# Side-chain edits in a minibinder for liver-type fatty acid-binding protein

Liver-type fatty acid-binding protein carries fatty acids and other greasy ligands inside cells. The site considered here posed a mixed chemical problem: nonpolar side chains from its helices and strands lay among threonines, glutamates, lysines and arginines. A helical binder of 67 residues had to cover the oily surface while leaving those polar groups either a partner or access to water.

Target sequence: MAFNGKYELQSQENLEAFMKAIGFPDDLIQKGKDVKSVTEFVQNGNHFVVTTTSGPRVQRNEFTVGEEAELETMTGEKIKTTVNLVDGKLVANLKGVTSVTEVSGDLLIDVLTLNDIVFKRTSKRI

Starting binder sequence: MSREEKIRFFSSALRLTKAKVYLFHQWLQFLDDDKDDKELIQFYKRRLKMFKRREKILEKIVKELKN

Predicted complex (target, then binder):
Amino acid sequence: MAFNGKYELQSQENLEAFMKAIGFPDDLIQKGKDVKSVTEFVQNGNHFVVTTTSGPRVQRNEFTVGEEAELETMTGEKIKTTVNLVDGKLVANLKGVTSVTEVSGDLLIDVLTLNDIVFKRTSKRI
Amino acid sequence: MSREEKIRFFSSALRLTKAKVYLFHQWLQFLDDDKDDKELIQFYKRRLKMFKRREKILEKIVKELKN
Repeated sequence: MAFNGKYELQSQENLEAFMKAIGFPDDLIQKGKDVKSVTEFVQNGNHFVVTTTSGPRVQRNEFTVGEEAELETMTGEKIKTTVNLVDGKLVANLKGVTSVTEVSGDLLIDVLTLNDIVFKRTSKRI
Repeated sequence: MSREEKIRFFSSALRLTKAKVYLFHQWLQFLDDDKDDKELIQFYKRRLKMFKRREKILEKIVKELKN
């Protein structure tokens, strides 16, 4: 399936502007610039298991496209959302943050939007 | 400000606050508890607690305005 694989974070576009607009402190912004993470997708049809590992932290979420799911943040906070597949892209609203995720060749591209500020993460299949 | 204008204002503030809470929870991954990040972690936890309190207050305000 198109999303299957492990992806290592390669670049983050507009991270600082996005984090400043949200009100994150400068020290956290600086840590975010140096973050290393690996995201694994296991896709079976419309069912997804997504695991992100960053340092000592592991976030694992499970959803089926089109069905309301209970997702868990890195700290265990629960949110309910429906992840949809639109033109081959995973689209979700995460407490007002729009997430659009796609695979293009060896690249996993995740675009977060809040109001008119856009943050783009690009990860490479490993 | 009219009732309708207050509802729009506080609903917008609530939506933004919800996003901040989510992003703070999600982006804890930038911190490492086993390193020199302890003071930053405590600062981050206090900020998150403040935003969660603000979210609750805004939810109450919006709910009361719509009644």

All structures were models, and every statement about binding is a prediction from a computed interface, with nothing measured. Each step was made on the incumbent, the best design up to that point, and compared with it.

## Step 1: F24Y

F24Y left predicted binding essentially unchanged. Binder Phe24, in the first helix, rested against the target's own Phe24, a loop residue, and tyrosine did the same. The ring apparently supplied the contact, with the hydroxyl adding little. The starting design remained the incumbent.

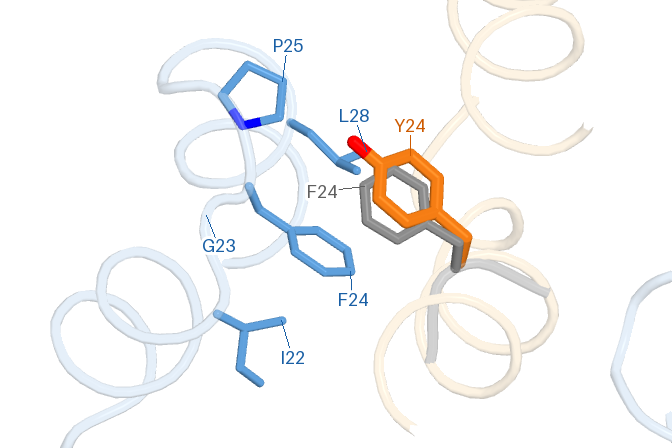
F24Y is shown near target Ile22, Phe24 and Pro25, with the old side chain gray, the new one orange and target residues blue. Only one of the repeated predictions is pictured each time, with dashes for its possible hydrogen bonds; the text counts only contacts that most of the models share.

## Step 2: H25E

H25E was computed to be neutral and was not kept. In the first helix, binder His25 lay against target Thr73 and Glu77 and hydrogen-bonded to Thr75. Glutamate preserved these contacts but put a negative charge beside Glu77. That repulsion may have offset gains elsewhere, including a salt bridge from binder Glu55 to target Lys95.

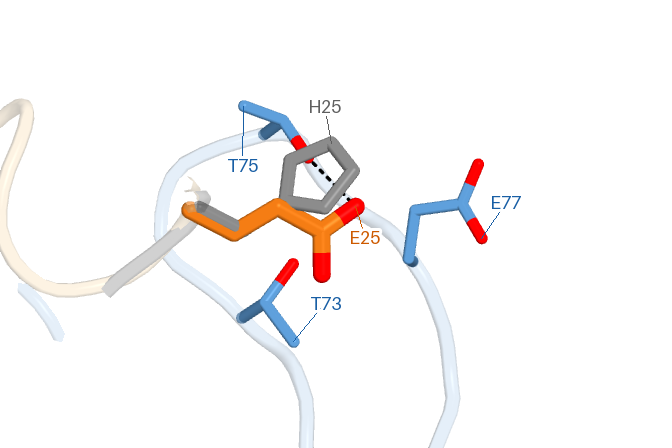
H25E is shown beside target Thr73, Thr75 and Glu77.

## Step 3: L28A

L28A was predicted to improve binding greatly. Binder Leu28, in the first helix, had pressed against target Arg57 and Thr75, whereas alanine made a backbone hydrogen bond to Arg57. The smaller side chain plausibly let the helix settle closer to this polar patch.

Elsewhere, the salt bridge to target Lys31 passed from binder Asp37 to Asp36, and binder Lys52 lost its bridge to target Glu77. The L28A design became the incumbent.

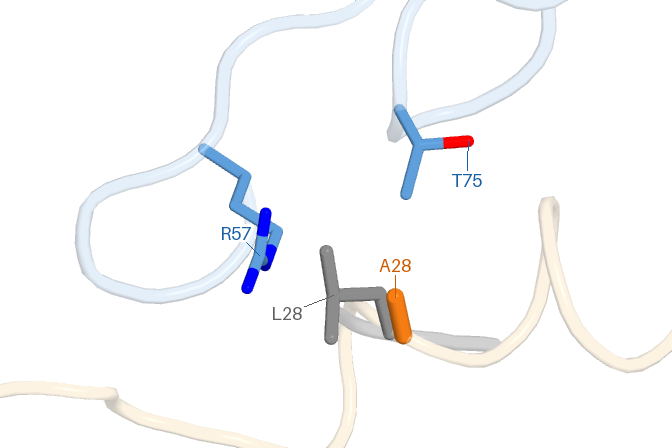
L28A is shown with target Arg57 and Thr75.

## Step 4: K20I/K52A

With K20I/K52A, computed binding went down sharply. Binder Lys20, in the first helix, had leaned on target Ile22, while Lys52, in the binder's second helix, had no stable partner. The variant could not be placed reliably on the target. Position 20 seemed the likelier cause because it was in contact, but the pair did not separate the two effects. Neither edit was kept.

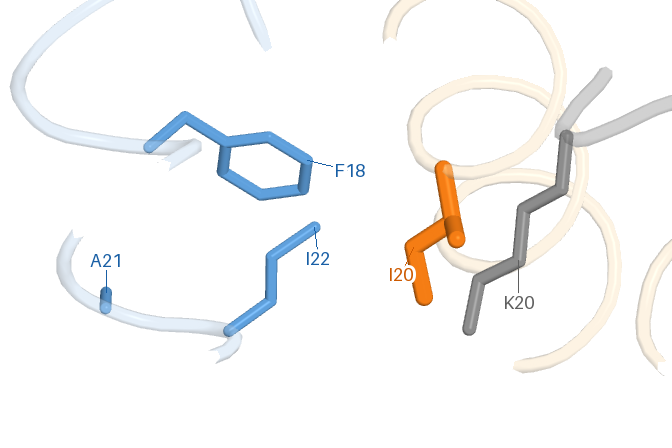
K20I is shown near target Phe18, Ala21 and Ile22.

## Step 5: F24L/K52H

The F24L/K52H variant was a far poorer predicted binder and was set aside. Binder Phe24 had covered target Ile22, Gly23 and Phe24, where a helix runs into a loop, and binder Lys52 had held no steady contact. No dependable bound structure emerged. A flat ring may suit this surface better than branched leucine, although the histidine could also have contributed.

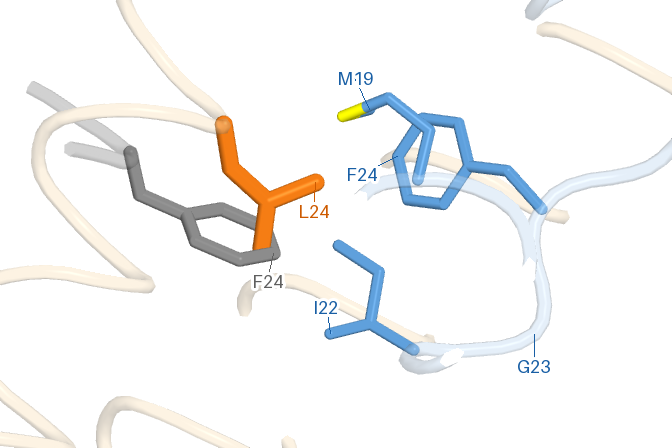
F24L is shown with target Met19, Ile22, Gly23 and Phe24.

## Step 6: K20V/H25N

K20V/H25N was expected to reduce affinity severely. The edits replaced the lysine lying against target Ile22 and the histidine engaging target Thr73, Thr75 and Glu77. Both replacements were shorter and might have fallen short of those partners, but the modelled complex was too uncertain to tell. The incumbent still carried L28A alone.

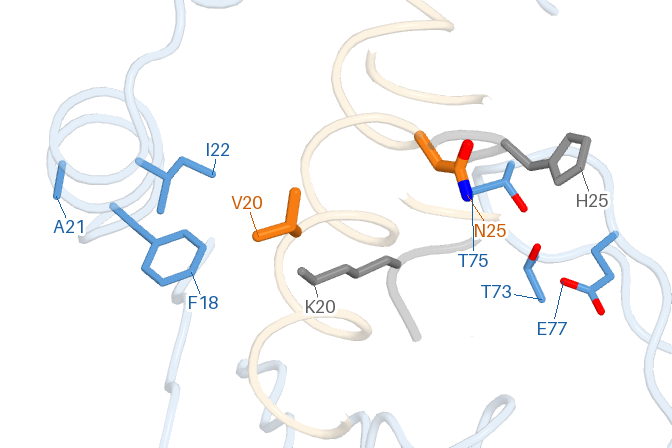
K20V and H25N are shown with target Ile22, Thr73, Thr75 and Glu77.

## Step 7: W27F/F43E

W27F/F43E was computed to be favorable. Binder Trp27, in the first helix, had occupied a hydrophobic pocket formed by target Leu15, Phe18, Met19, Phe24 and Phe119. Phenylalanine kept the last three and reached target Leu112 and Arg121, while binder Phe30 gained contacts with target Leu15, Phe24 and Leu28. In the second helix, binder Glu43 lay against target Pro25 as phenylalanine had.

The smaller ring at position 27 may have let the two neighboring aromatics share the pocket more snugly, though neither edit was tested alone. Both joined L28A in the incumbent.

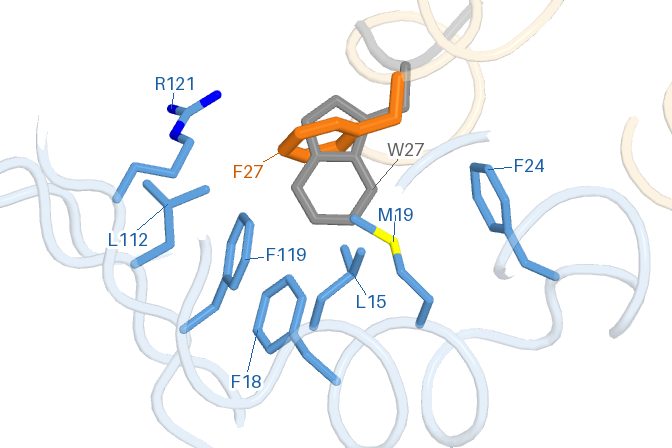
W27F is shown among target Leu15, Phe18, Met19, Phe24, Leu112, Phe119 and Arg121.

## Step 8: Y22I/F27M

Y22I/F27M was predicted to impair binding heavily. Binder Tyr22, in the first helix, had spanned target Thr73, Ile79, Leu94, Lys95 and Val97, and binder Phe27 had filled the pocket by target Met19 and Phe119. The variant had no trustworthy placement. Both replacements were nonpolar, which suggested that greasiness could not substitute for ring shape at one or both sites. The incumbent was retained.

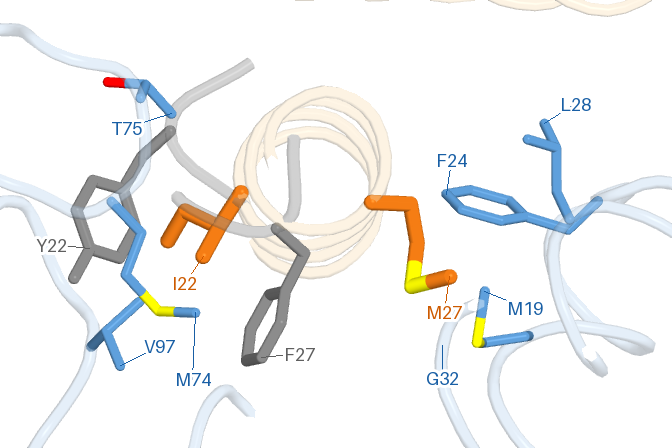
Y22I and F27M are shown with target Met19, Phe24, Met74 and Val97.

## Step 9: R15I/A19L

Computed binding fell steeply with R15I/A19L, and both edits were dropped. In the first helix, binder Arg15 had only grazed target Lys95, while binder Ala19 sat against target Leu114. The new contacts could not be established. Leucine may have been too bulky for a space that fitted a methyl group, although an effect of losing the arginine could not be excluded.

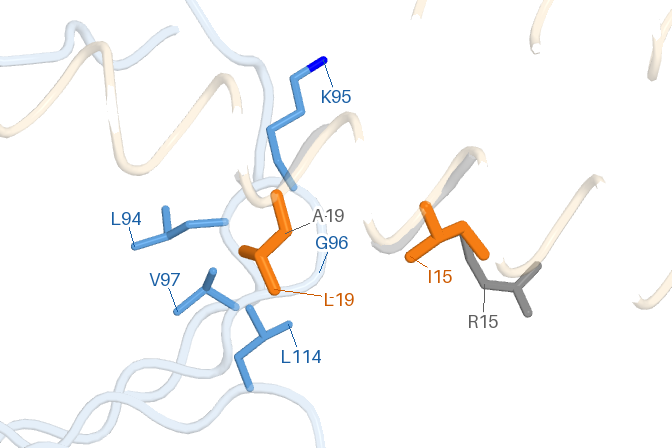
R15I and A19L are shown near target Lys95, Val97 and Leu114, with the variant laid onto the earlier design's pose.

## Step 10: Q26S/A28V

Q26S/A28V was computed to be strongly unfavorable. Binder Gln26, in the first helix, had hydrogen-bonded to target Gln59 and the backbone of Met74, and binder Ala28 had made its backbone bond to target Arg57. The model gave no reliable arrangement for the variant. Serine was probably too short to reproduce glutamine's bonds, and valine may have brought back the crowding suspected with leucine. Neither edit was carried forward.

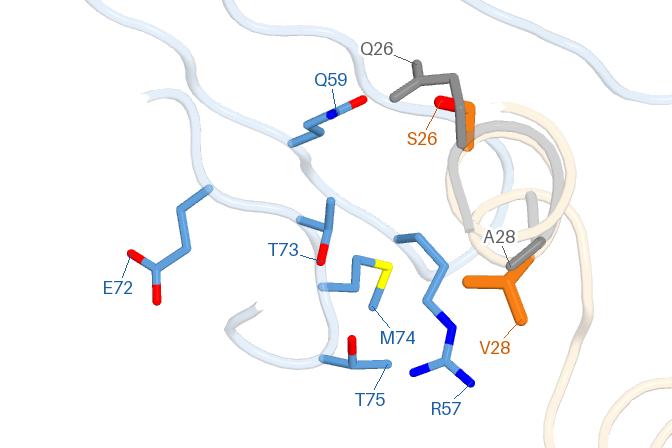
Q26S and A28V are shown with target Arg57, Gln59, Met74 and Thr75.

## Step 11: L23I/D33W

L23I/D33W made no appreciable difference to expected affinity. Both positions lay in the first helix. Isoleucine retained binder Leu23's contacts with target Phe18, Ile22 and Val97 and added target Phe24. Tryptophan replaced binder Asp33's salt bridge to target Arg57 with packing against the same residue. Either both exchanges were tolerated or their effects cancelled, and the incumbent stood.

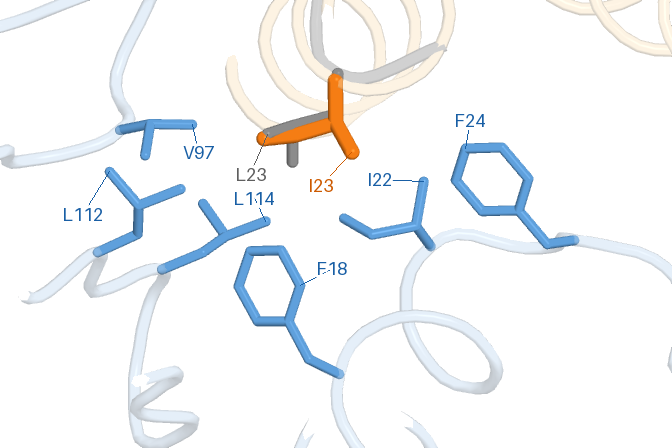
L23I is shown among target Phe18, Ile22, Phe24 and Val97.

## Step 12: F24W/E43L

As a predicted binder, F24W/E43L was level with the incumbent and was not adopted. Tryptophan kept the contacts with target Gly23 and Phe24, reached Pro25 and hydrogen-bonded to the backbone of Ile22. Binder Leu43 met target Pro25, as glutamate had. Losses elsewhere, including binder Tyr22's contact with target Val97 and binder Phe27's with target Arg121, may have balanced the additions.

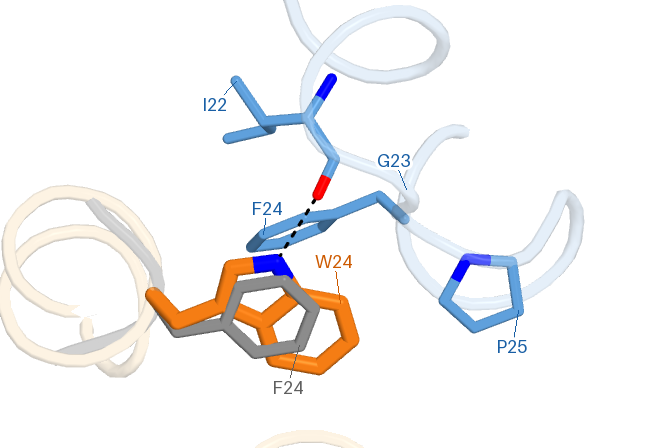
F24W is shown beside target Ile22, Gly23, Phe24 and Pro25.

## Step 13: K20V

K20V alone was expected to reduce affinity drastically, and it was rejected. Binder Lys20 had rested on target Ile22, and with valine no credible complex was obtained. That modest contact did not explain so large an effect. Valine and isoleucine both branch next to the backbone, so they may have suited the helix poorly or lacked lysine's reach. The result suggested that position 20 could account for steps 4 and 6, leaving their companion edits unresolved.

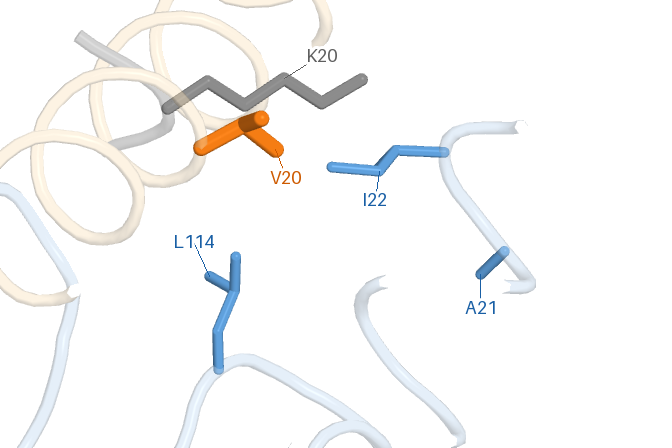
K20V is shown near target Ala21, Ile22 and Leu114.

## Step 14: K18W/H25I

K18W/H25I gave a much poorer predicted binder. At position 18 in the first helix, lysine and tryptophan alike only brushed target Lys95. Binder Ile25 still touched target Thr75 but lost histidine's hydrogen bond to it, along with the contacts to Thr73 and Glu77. Because glutamate had kept that bond and was tolerated, the loss of polarity was a plausible cause, though it was not isolated. The incumbent was unchanged.

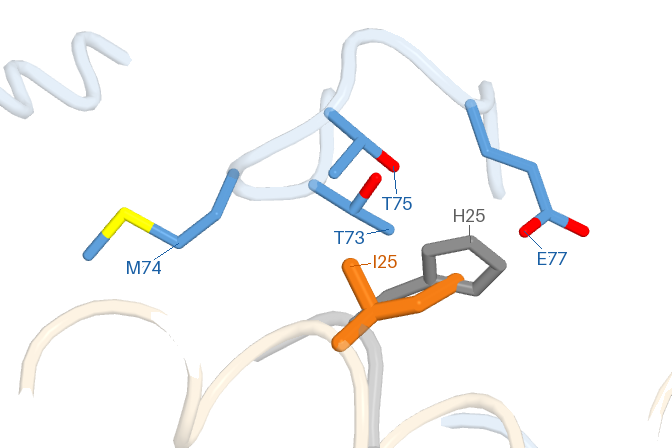
H25I is shown with target Thr73, Met74, Thr75 and Glu77.

## Step 15: D33Y/D34A

With D33Y/D34A, computed binding went up. Near the end of the first helix, binder Asp33 had formed a salt bridge with target Arg57. Tyrosine instead lay across target Lys31, Asp34 and Val35 and hydrogen-bonded to the backbone of Lys36. Binder Asp34 had lacked a steady partner, and alanine only skimmed target Leu28 and Lys31.

Target Arg57 lost a backbone hydrogen bond from binder Leu31 but gained a salt bridge with binder Asp32, and binder Tyr44 reached target Phe24. The pair thus seemed to extend the interface while keeping the arginine paired. Both edits entered the incumbent.

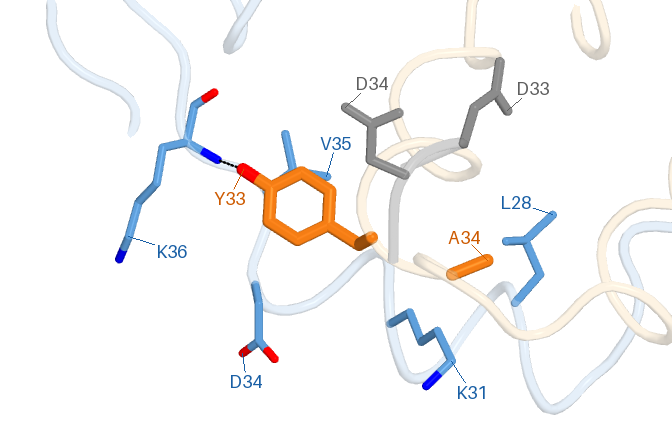
D33Y and D34A are shown with target Leu28, Lys31, Asp34, Val35 and Lys36, with the old binder laid onto the new pose.

## Step 16: Q29R/F30L

Q29R/F30L was predicted to impair binding. In the first helix, binder Gln29 had touched target Val35, Ser54 and Met74. Arginine lost Ser54 and brought a positive charge close to target Arg121. Leucine kept binder Phe30's contacts with target Phe24, Leu28 and Gly32 but lost Leu15, Met19 and Val35. Repulsion, a less well filled pocket or both could have been responsible, and the edits were discarded.

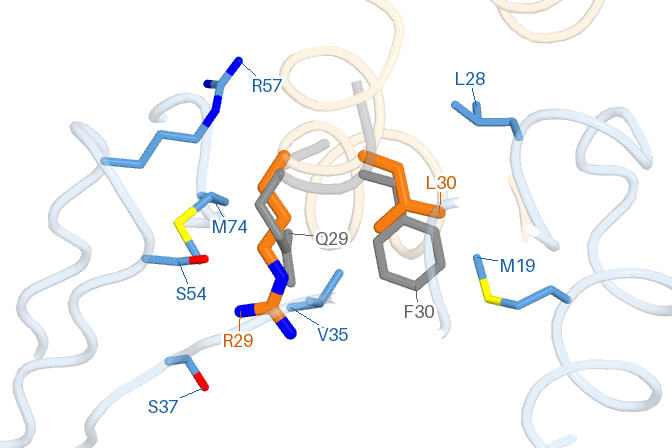
Q29R and F30L are shown with target Met19, Leu28, Val35, Ser54 and Met74.

## The resulting design

The best design overall carried W27F/L28A/D33Y/D34A/F43E. It was a far better predicted binder than the start, and its interface was modelled with confidence.

Final binder sequence: MSREEKIRFFSSALRLTKAKVYLFHQFAQFLDYAKDDKELIQEYKRRLKMFKRREKILEKIVKELKN

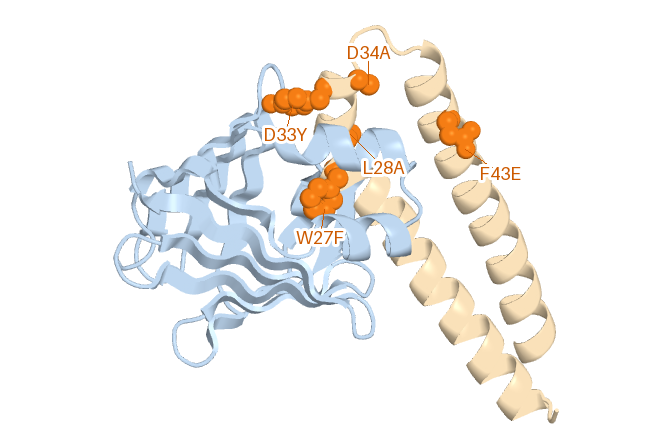
The whole final complex is shown with the target pale blue, the binder pale orange and the side chains that differ from the start as orange spheres.

## What this target wants from a binder

The predictions favored an interface carried mainly by the binder's first helix, with rings on the nonpolar surfaces: Tyr22 by target Ile79 and Leu94, Phe27 and Phe30 around target Met19 and Phe24, and Tyr33 by target Val35. Binder position 24 accepted phenylalanine, tyrosine or, in a paired edit, tryptophan. Position 23 appeared to take either leucine or isoleucine, and position 43 met target Pro25 with charged and nonpolar side chains alike.

At the polar patches, the favored binder offered a hydrogen-bonding residue at position 25 for target Thr75, Gln26 for target Gln59, uncharged Gln29 by target Ser54, and Asp32 for target Arg57. The clearest preferences, each isolated by a single edit, were alanine over leucine at binder position 28 and lysine over valine at position 20. Less certainly, because the edits came in pairs, the predictions argued against bulk at binder position 19, a nonpolar residue at 25, a short one at 26, positive charge at 29, and removing the rings at 22, 24, 27 or 30.